Q: What are the target and the starting design, and how do they sit together?

A: The target is HicA, the toxin of a toxin-antitoxin pair from Nitratiruptor, and the binder is an antibody Fv. Structures and binding outcomes alike are computer predictions, not measurements.

Target: MGLHKLQKKLEKIFSHPIPANLDWRGVENLLKHLGFTVEYTKKNHIKVIDKEGKELLLIVHNHEINSKEEITKLKHFLQEHGITDQIKL

Starting design: VH: QVQLVQSGAEVKKPGSSVKVSCKASGYTFTDYYMHWVRQAPGQGLEWIGYIAPKNGKTEYNQNFKDKATITADESTNTAYMELSSLRSEDTAFYFCARLHIIIAYWGQGTTVTVSS VL: DIQLTQSPSSLSASVGDRVTMSCKSSQSLSSGEGLLQRLAWYQQKPGKAPKLLIYWASILQSGVPSRFSGSGSGTDFTLTISSLQPEDIATYYCHQDENGNTFGGGTKLEIK

Computed backbone of the complex, before any changes:
Amino acid sequence: MGLHKLQKKLEKIFSHPIPANLDWRGVENLLKHLGFTVEYTKKNHIKVIDKEGKELLLIVHNHEINSKEEITKLKHFLQEHGITDQIKL
Amino acid sequence: QVQLVQSGAEVKKPGSSVKVSCKASGYTFTDYYMHWVRQAPGQGLEWIGYIAPKNGKTEYNQNFKDKATITADESTNTAYMELSSLRSEDTAFYFCARLHIIIAYWGQGTTVTVSS
Amino acid sequence: DIQLTQSPSSLSASVGDRVTMSCKSSQSLSSGEGLLQRLAWYQQKPGKAPKLLIYWASILQSGVPSRFSGSGSGTDFTLTISSLQPEDIATYYCHQDENGNTFGGGTKLEIK
Repeated sequence: MGLHKLQKKLEKIFSHPIPANLDWRGVENLLKHLGFTVEYTKKNHIKVIDKEGKELLLIVHNHEINSKEEITKLKHFLQEHGITDQIKL
Repeated sequence: QVQLVQSGAEVKKPGSSVKVSCKASGYTFTDYYMHWVRQAPGQGLEWIGYIAPKNGKTEYNQNFKDKATITADESTNTAYMELSSLRSEDTAFYFCARLHIIIAYWGQGTTVTVSS
Repeated sequence: DIQLTQSPSSLSASVGDRVTMSCKSSQSLSSGEGLLQRLAWYQQKPGKAPKLLIYWASILQSGVPSRFSGSGSGTDFTLTISSLQPEDIATYYCHQDENGNTFGGGTKLEIK
């Protein structure tokens, strides 16, 4: 995935209003390119792990993050890492 | 607020060992790696290793693999570093640290002095 | 085995000067496919723990004066102080966590 597409995905995560759903494959690619580890733990359960061992747990249905609550968790996790739509990838 | 409080200064003879403690507060101890960093007098920072307190997994700088042993006690939120077979070149400040790309918390440092 | 080489090892400058110092990595510090640079800059004063100044190579930590800036990508990185102040006397270290953990050897900054 090119940097332009990853930048667009990052911008979408931080968009206003908060998206109602996000394609998981695009989000997964972004997270891996940012250096996070992604583990599939059980059906519809995703664990995102930083280099310090901090974990984000996400629920993914039909290849989508399909609730504003889950997308807000992802946004918050990225913010805790200094990653917002204001950085240039 | 995150705090890392280390045990006091140590004066040791060559050949002995020392165990430095680092008590963590203000965060969930098992969520983050605990790192140890050495600084010899007048010298730079040297990474020793870390422990993942959740499962005891460690990683070491190759230069310290036979010198340092890092452990953690979840029940007391405390990480430990033991240095074995002390020599004069082990004289240094030793820091525990929670190192994350956008934020770092450091203990106050523990002086270990090895002299005969 | 990523090594960080800082230069110069020591530096003397006057208050108000623009100061630059270098950190060179033996391997690329780009996280993933070059999106973010896993390099940080620390300031350390004698007898004190290091203080984080810059993360992701160029992002200023909260509370750090805007005269500090970082730049670079891949293997070559620079810390700049646009107008040196007396309180900036310290040793500066770069740190990477792309593969393992490594600190540079430091650049000691003194005032003339």

Numbering runs sequentially along each chain, and binder residues are marked heavy or light. Heavy CDR-H1 lies against the target's Glu52 to Lys54, with a salt bridge from heavy Asp31 to Lys54. In CDR-H3, heavy His100 hydrogen-bonds to target Asp50 and His81, and heavy Ile102 rests on Glu80, His81 and Gly82. Light Leu35 and Leu36 cover a largely hydrophobic target patch that includes Leu3, Leu34, Ile83 and Leu89.

Q: What does heavy Y32E with light R38V/Y55L do?

A: Predicted binding is far weaker. In the starting design, heavy Tyr32 lies against target Glu52 and Lys54, light Arg38 against Lys51, and light Tyr55, a framework residue, against Gly82. The variant has no reliable pose. A new carboxylate beside Glu52 could be repelled, but the three mutations cannot be judged separately here.

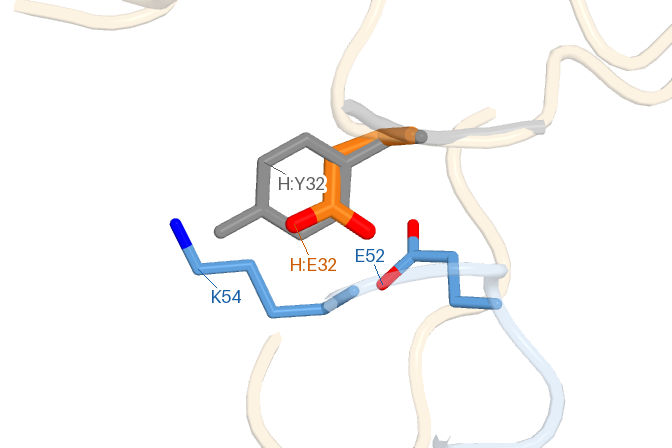
Heavy Y32E is shown near target Glu52 and Lys54, with the old side chain gray, the new one orange and the target's residues blue. These views use one predicted model apiece and draw its polar contacts as dashes; a bond that most other predictions lack is treated as absent in the text.

Q: And heavy I102P, in CDR-H3?

A: The modelled interface improves, and this becomes the running best. Proline keeps isoleucine's contact with target His81 and Gly82 but leaves Glu80. Nearby, heavy Tyr33 gains backbone hydrogen bonding with target Glu52, though CDR-H1 gives up some packing on Glu52 and Gly53. The ring may hold CDR-H3 in a shape that seats the neighbouring loop better.

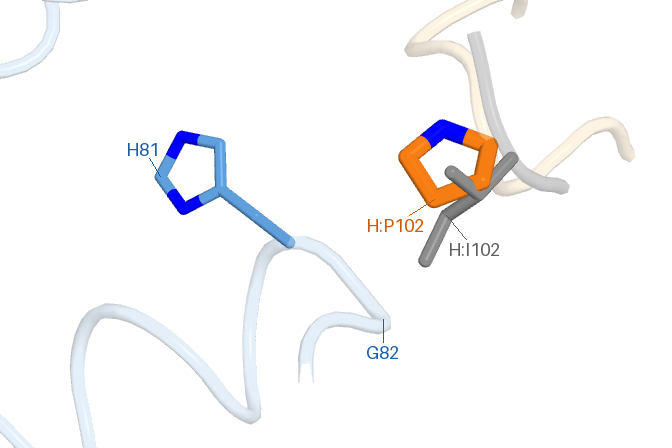
Heavy I102P is shown with target His81 and Gly82.

Q: How does heavy A104V fare?

A: It is predicted to be harmless but brings no gain, so it is not kept. Neither alanine nor valine makes lasting contact with the target from this CDR-H3 position, which seems to have room for the extra bulk.

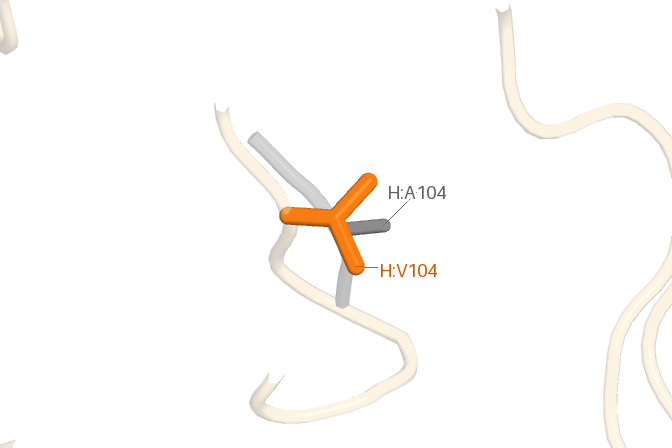
Heavy A104V is shown, with no target residue close enough to draw.

Q: What about heavy D31I, in CDR-H1?

A: It brings a large predicted loss. Heavy Asp31 only grazes target Lys54 in the running best, yet with isoleucine the binder finds no dependable placement. So light a contact hardly explains this, although an exposed aspartate near a lysine may help electrostatically in a way a hydrocarbon cannot.

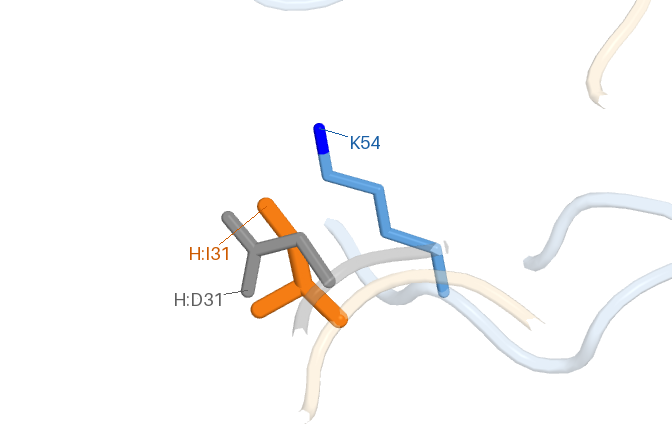
Heavy D31I is shown with target Lys54.

Q: What happens with heavy Y33N and light E33L/G34Q together?

A: The variant scores about level with the running best, which stays. Heavy Asn33 still sits against target Glu52, without the tyrosine's hydrogen bonds. In CDR-L1, light Glu33 and Gly34 only brushed target His33, whereas light Leu33 packs against it and light Gln34 reaches Gly35. The losses and gains may cancel.

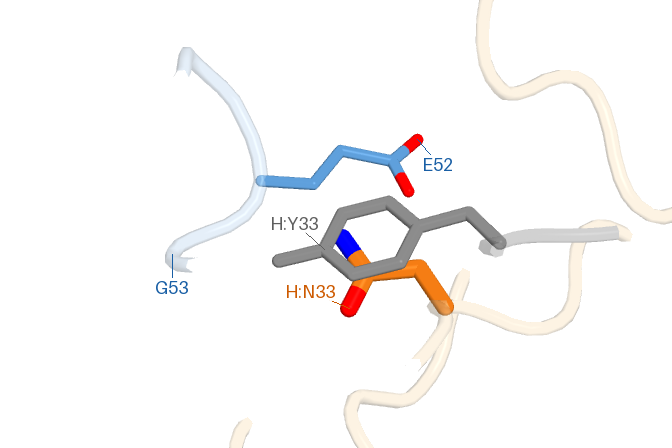
Heavy Y33N is shown with target Glu52 and Gly53.

Q: How does light L36W, in CDR-L1, compare?

A: It scores far below the running best. Light Leu36 nestles against target Leu34, while the tryptophan variant has no trustworthy pose. The site suits a hydrophobic group, but the broad, rigid indole is probably too large for it.

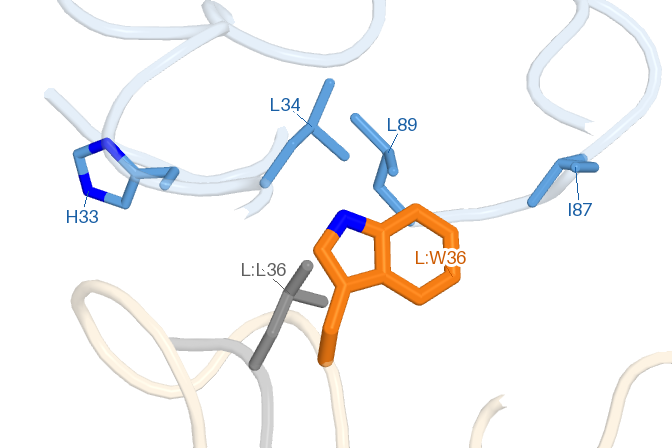
Light L36W is shown among target His33, Leu34, Ile87 and Leu89.

Q: What does light Y55L do alone?

A: Predicted binding is weaker. Light Tyr55 has no consistent target contact at this stage, and leucine just skims target His81 and Gly82. Elsewhere, the backbone of heavy Tyr33 loses its hydrogen bond to target Glu52, and light Asp97 comes close to that same acidic residue. The tyrosine may therefore help position the binder indirectly.

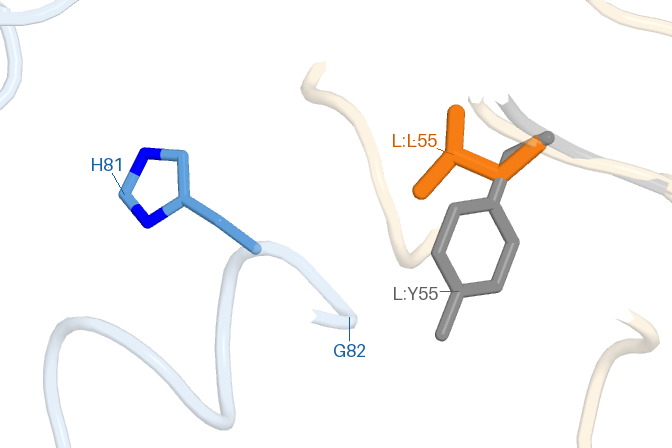
Light Y55L is shown with target His81 and Gly82.

Q: What about heavy Y33W with light L36Y/R38Y?

A: The modelled interface deteriorates sharply. Heavy Tyr33 had hydrogen-bonded to target Glu52, light Leu36 had met Leu34, and light Arg38 had lain along Lys51. With large aromatics at all three positions, no pose is convincing. Crowding at light 36 would echo the tryptophan result, but this step cannot assign the blame.

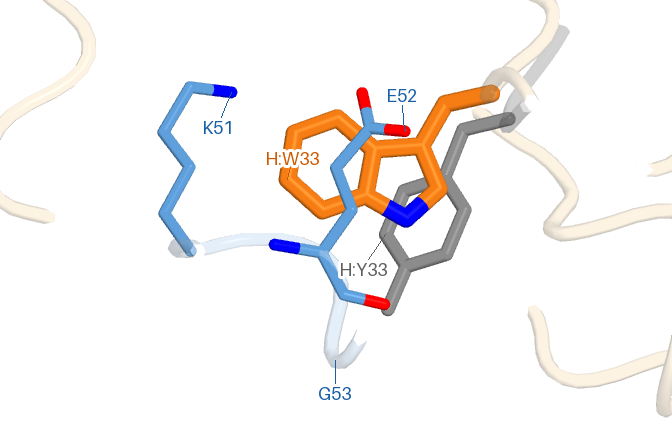
Heavy Y33W is shown with target Lys51, Glu52 and Gly53.

Q: And heavy Y33L with light L36M/Y55L?

A: This combination is predicted to be very harmful. It replaces the tyrosine that bonds to target Glu52 and the leucine against target Leu34, and the binder no longer settles in a clear position. Light Y55L is already unfavorable alone, and the share of the other two mutations is unknown.

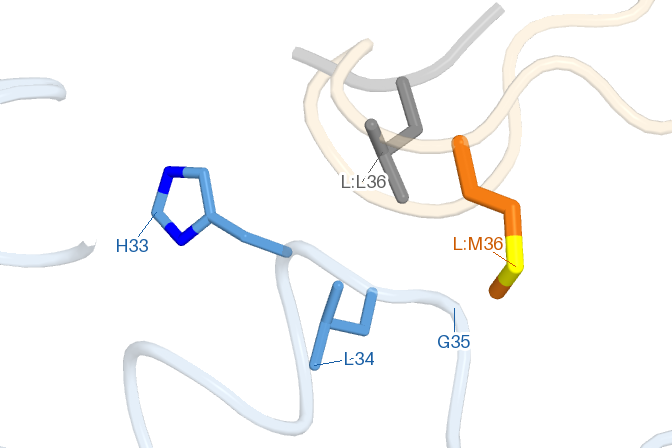
Light L36M is shown with target His33, Leu34 and Gly35.

Q: How does light S31I, in CDR-L1, fare?

A: It scores below the running best. Serine lightly touches target Gly35, while isoleucine packs against Leu34 instead. The added hydrophobic contact does not account for a loss. Perhaps a small polar residue better suits the target backbone here, to which the serine hydrogen-bonds in the starting design.

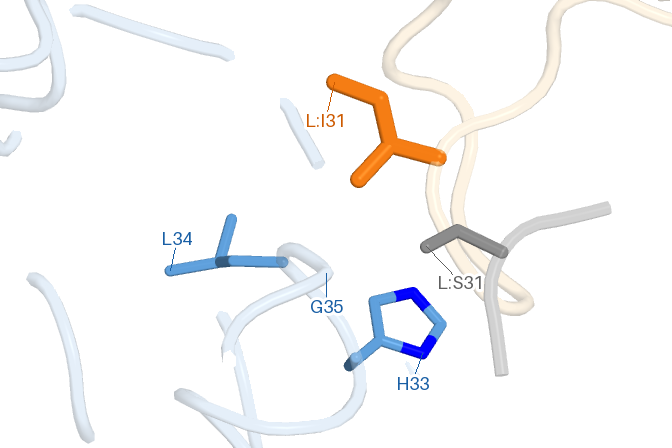
Light S31I is shown with target His33, Leu34 and Gly35.

Q: What comes of heavy L99Y, in CDR-H3?

A: Predicted binding is much weaker. Heavy Leu99 makes only glancing contact with target Glu52, and the tyrosine variant cannot be placed with confidence. A bulkier ring near the base of the loop may disturb it or crowd Glu52.

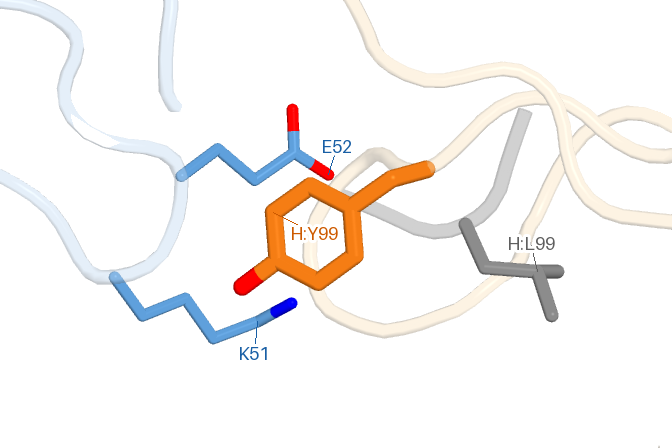
Heavy L99Y is shown with target Lys51 and Glu52.

Q: What if heavy 102 changes again, with P102V?

A: The result is a predicted loss. Valine covers target His81 and Gly82 as proline does, but the hydrogen bond from the heavy Tyr33 backbone to target Glu52 disappears. Since the isoleucine design lacks it too, proline's advantage probably lies in loop shape.

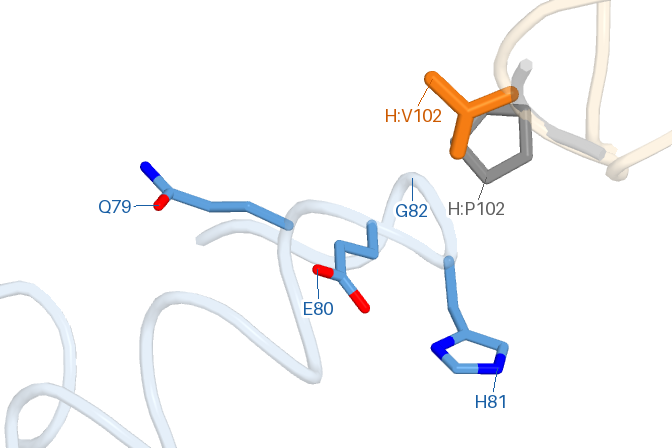
Heavy P102V is shown beside target Gln79, Glu80, His81 and Gly82.

Q: What does heavy Y33N/A104V with light E33L give?

A: It gives a predicted gain, and all three mutations enter the running best. Light Leu33 packs against target Lys32 and His33 and forms a backbone-to-backbone hydrogen bond with Lys32, where glutamate only brushed His33. Heavy Asn33 keeps contact with target Glu52 without the tyrosine's hydrogen bonds, and heavy Val104 stays off the target. The closer CDR-L1 fit is a plausible cause, but each mutation has appeared in a neutral step, so the credit belongs to the combination.

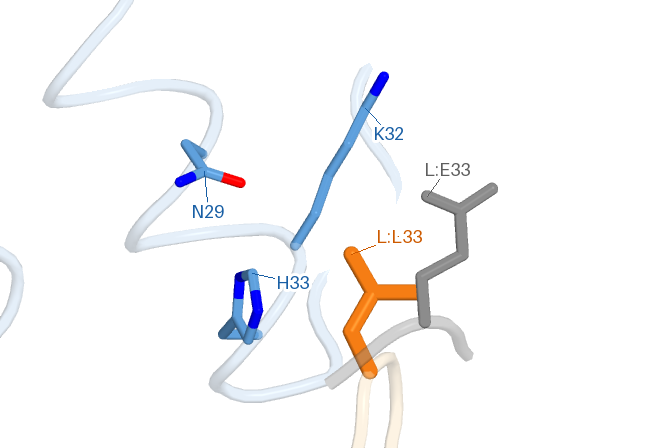
Light E33L is shown with target Asn29, Lys32 and His33.

Q: How about heavy H100K, in CDR-H3?

A: The modelled interface deteriorates. Histidine hydrogen-bonds to target Asp50 and packs against Glu52 and His81. Lysine forms a salt bridge with Asp50 and still meets Glu52, but it leaves His81, and heavy Tyr32 slips off target Lys54. A compact ring that spans both parts of the site appears to be worth more than the charge pair.

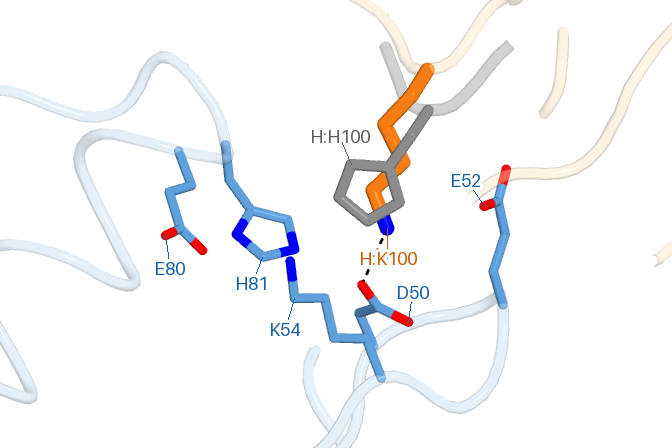
Heavy H100K is shown among target Asp50, Glu52, Lys54, Glu80 and His81.

Q: What does light D97N do in CDR-L3?

A: It is predicted to be helpful and is carried forward. Both residues scarcely reach target Lys51, so the differences lie elsewhere. Heavy His100 now packs against target Lys54, light Arg38 hydrogen-bonds to the backbone of target Leu34, and light Trp56 trades packing on target His81 for a hydrogen bond to its backbone. Removing a negative charge not far from target Glu52 may let the binder settle better.

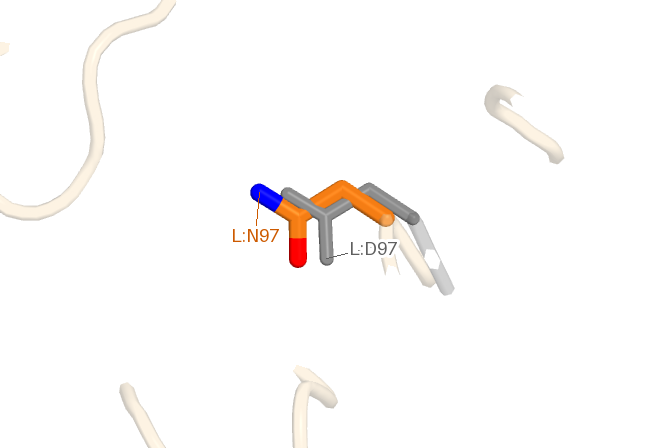
Light D97N is shown, with no target residue near enough to draw.

Q: And light G34Q by itself?

A: Predicted binding is stronger, making this the running best. Glycine hardly touches target His33, whereas glutamine supplies a side chain that lies against Gly35, a loop residue whose backbone is easy to approach. The same mutation was part of a neutral combination earlier, so its value may depend on the surrounding residues.

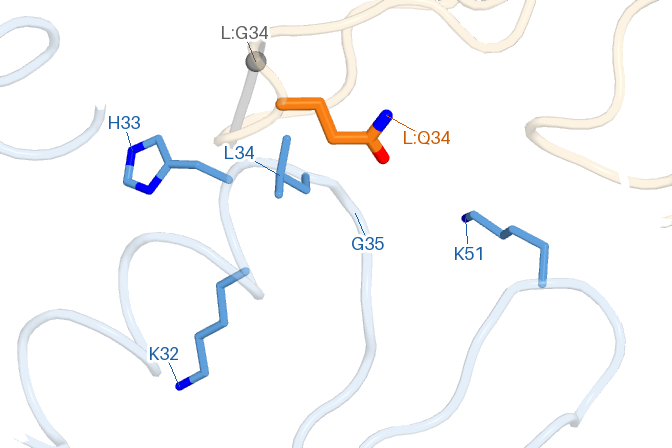
Light G34Q is shown with target Lys32, His33, Leu34, Gly35 and Lys51.

Q: What happens with heavy P102G?

A: It scores far below the running best. Glycine gives up proline's contact with target His81 and Gly82, and heavy His100 and Ile101 engage His81 instead. Heavy His100 leaves target Lys54, light Leu36 leaves Leu89, and light Arg38 shifts its hydrogen bond from the backbone of Leu34 to that of Gly35. Losing both bulk and rigidity may explain why glycine costs more than valine.

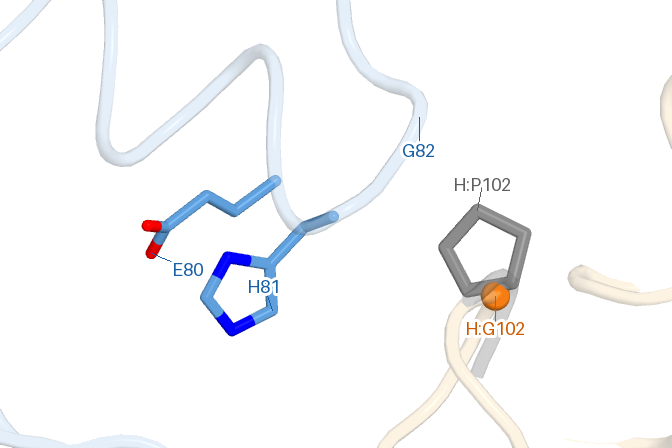
Heavy P102G is shown with target Glu80, His81 and Gly82.

Q: What about light L33Y?

A: Predicted binding is essentially unchanged, and leucine stays. Both side chains rest against target His33, so the aromatic ring seems to fit without adding anything.

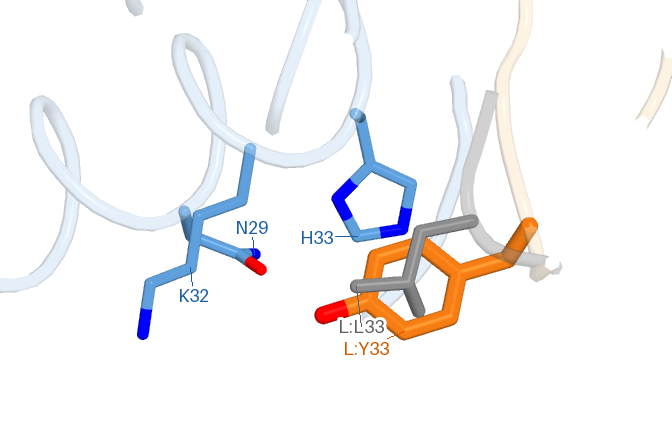
Light L33Y is shown with target Asn29, Lys32 and His33.

Q: Which design comes out best overall?

A: The one carrying heavy Y33N/I102P/A104V and light E33L/G34Q/D97N. It scores far above the starting design, and its modelled pose is confident.

Final design: VH: QVQLVQSGAEVKKPGSSVKVSCKASGYTFTDYNMHWVRQAPGQGLEWIGYIAPKNGKTEYNQNFKDKATITADESTNTAYMELSSLRSEDTAFYFCARLHIPIVYWGQGTTVTVSS VL: DIQLTQSPSSLSASVGDRVTMSCKSSQSLSSGLQLLQRLAWYQQKPGKAPKLLIYWASILQSGVPSRFSGSGSGTDFTLTISSLQPEDIATYYCHQNENGNTFGGGTKLEIK

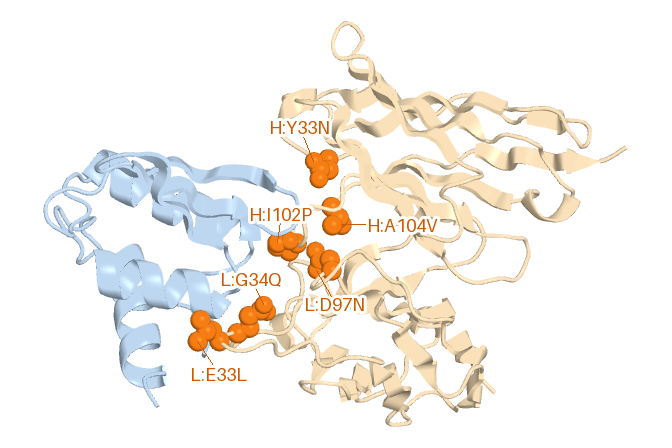
The whole final complex is shown with the target pale blue, the binder pale orange and the side chains that differ from the start as orange spheres.

Q: What does this target want from a binder?

A: Around target Asp50 to Lys54, the predictions favor polar partners. Heavy His100 bonds to Asp50 while reaching His81, heavy Asn33 and His35 hydrogen-bond with Glu52, heavy Asp31 and Tyr32 meet Lys54, and light Glu98 pairs with Lys51. Neutral asparagine is preferred to aspartate at light 97.

Over target His81 and Gly82, they favor proline at heavy 102, with light Tyr55 and Trp56 alongside. The target's hydrophobic patch of Leu3, Leu6, Leu34 and Leu89 takes leucines at light 35 and 36. At its edge, leucine or tyrosine at light 33 covers target His33, light Gln34 covers Gly35, and light Arg38 bonds to the Leu34 backbone.

The predictions disfavor large aromatics at light 36 and heavy 99, isoleucine at heavy 31 or light 31, leucine at light 55, lysine at heavy 100, and valine or especially glycine at heavy 102. An extra salt bridge or hydrophobic contact does not guarantee a predicted gain, because the loops also have to fit the target together.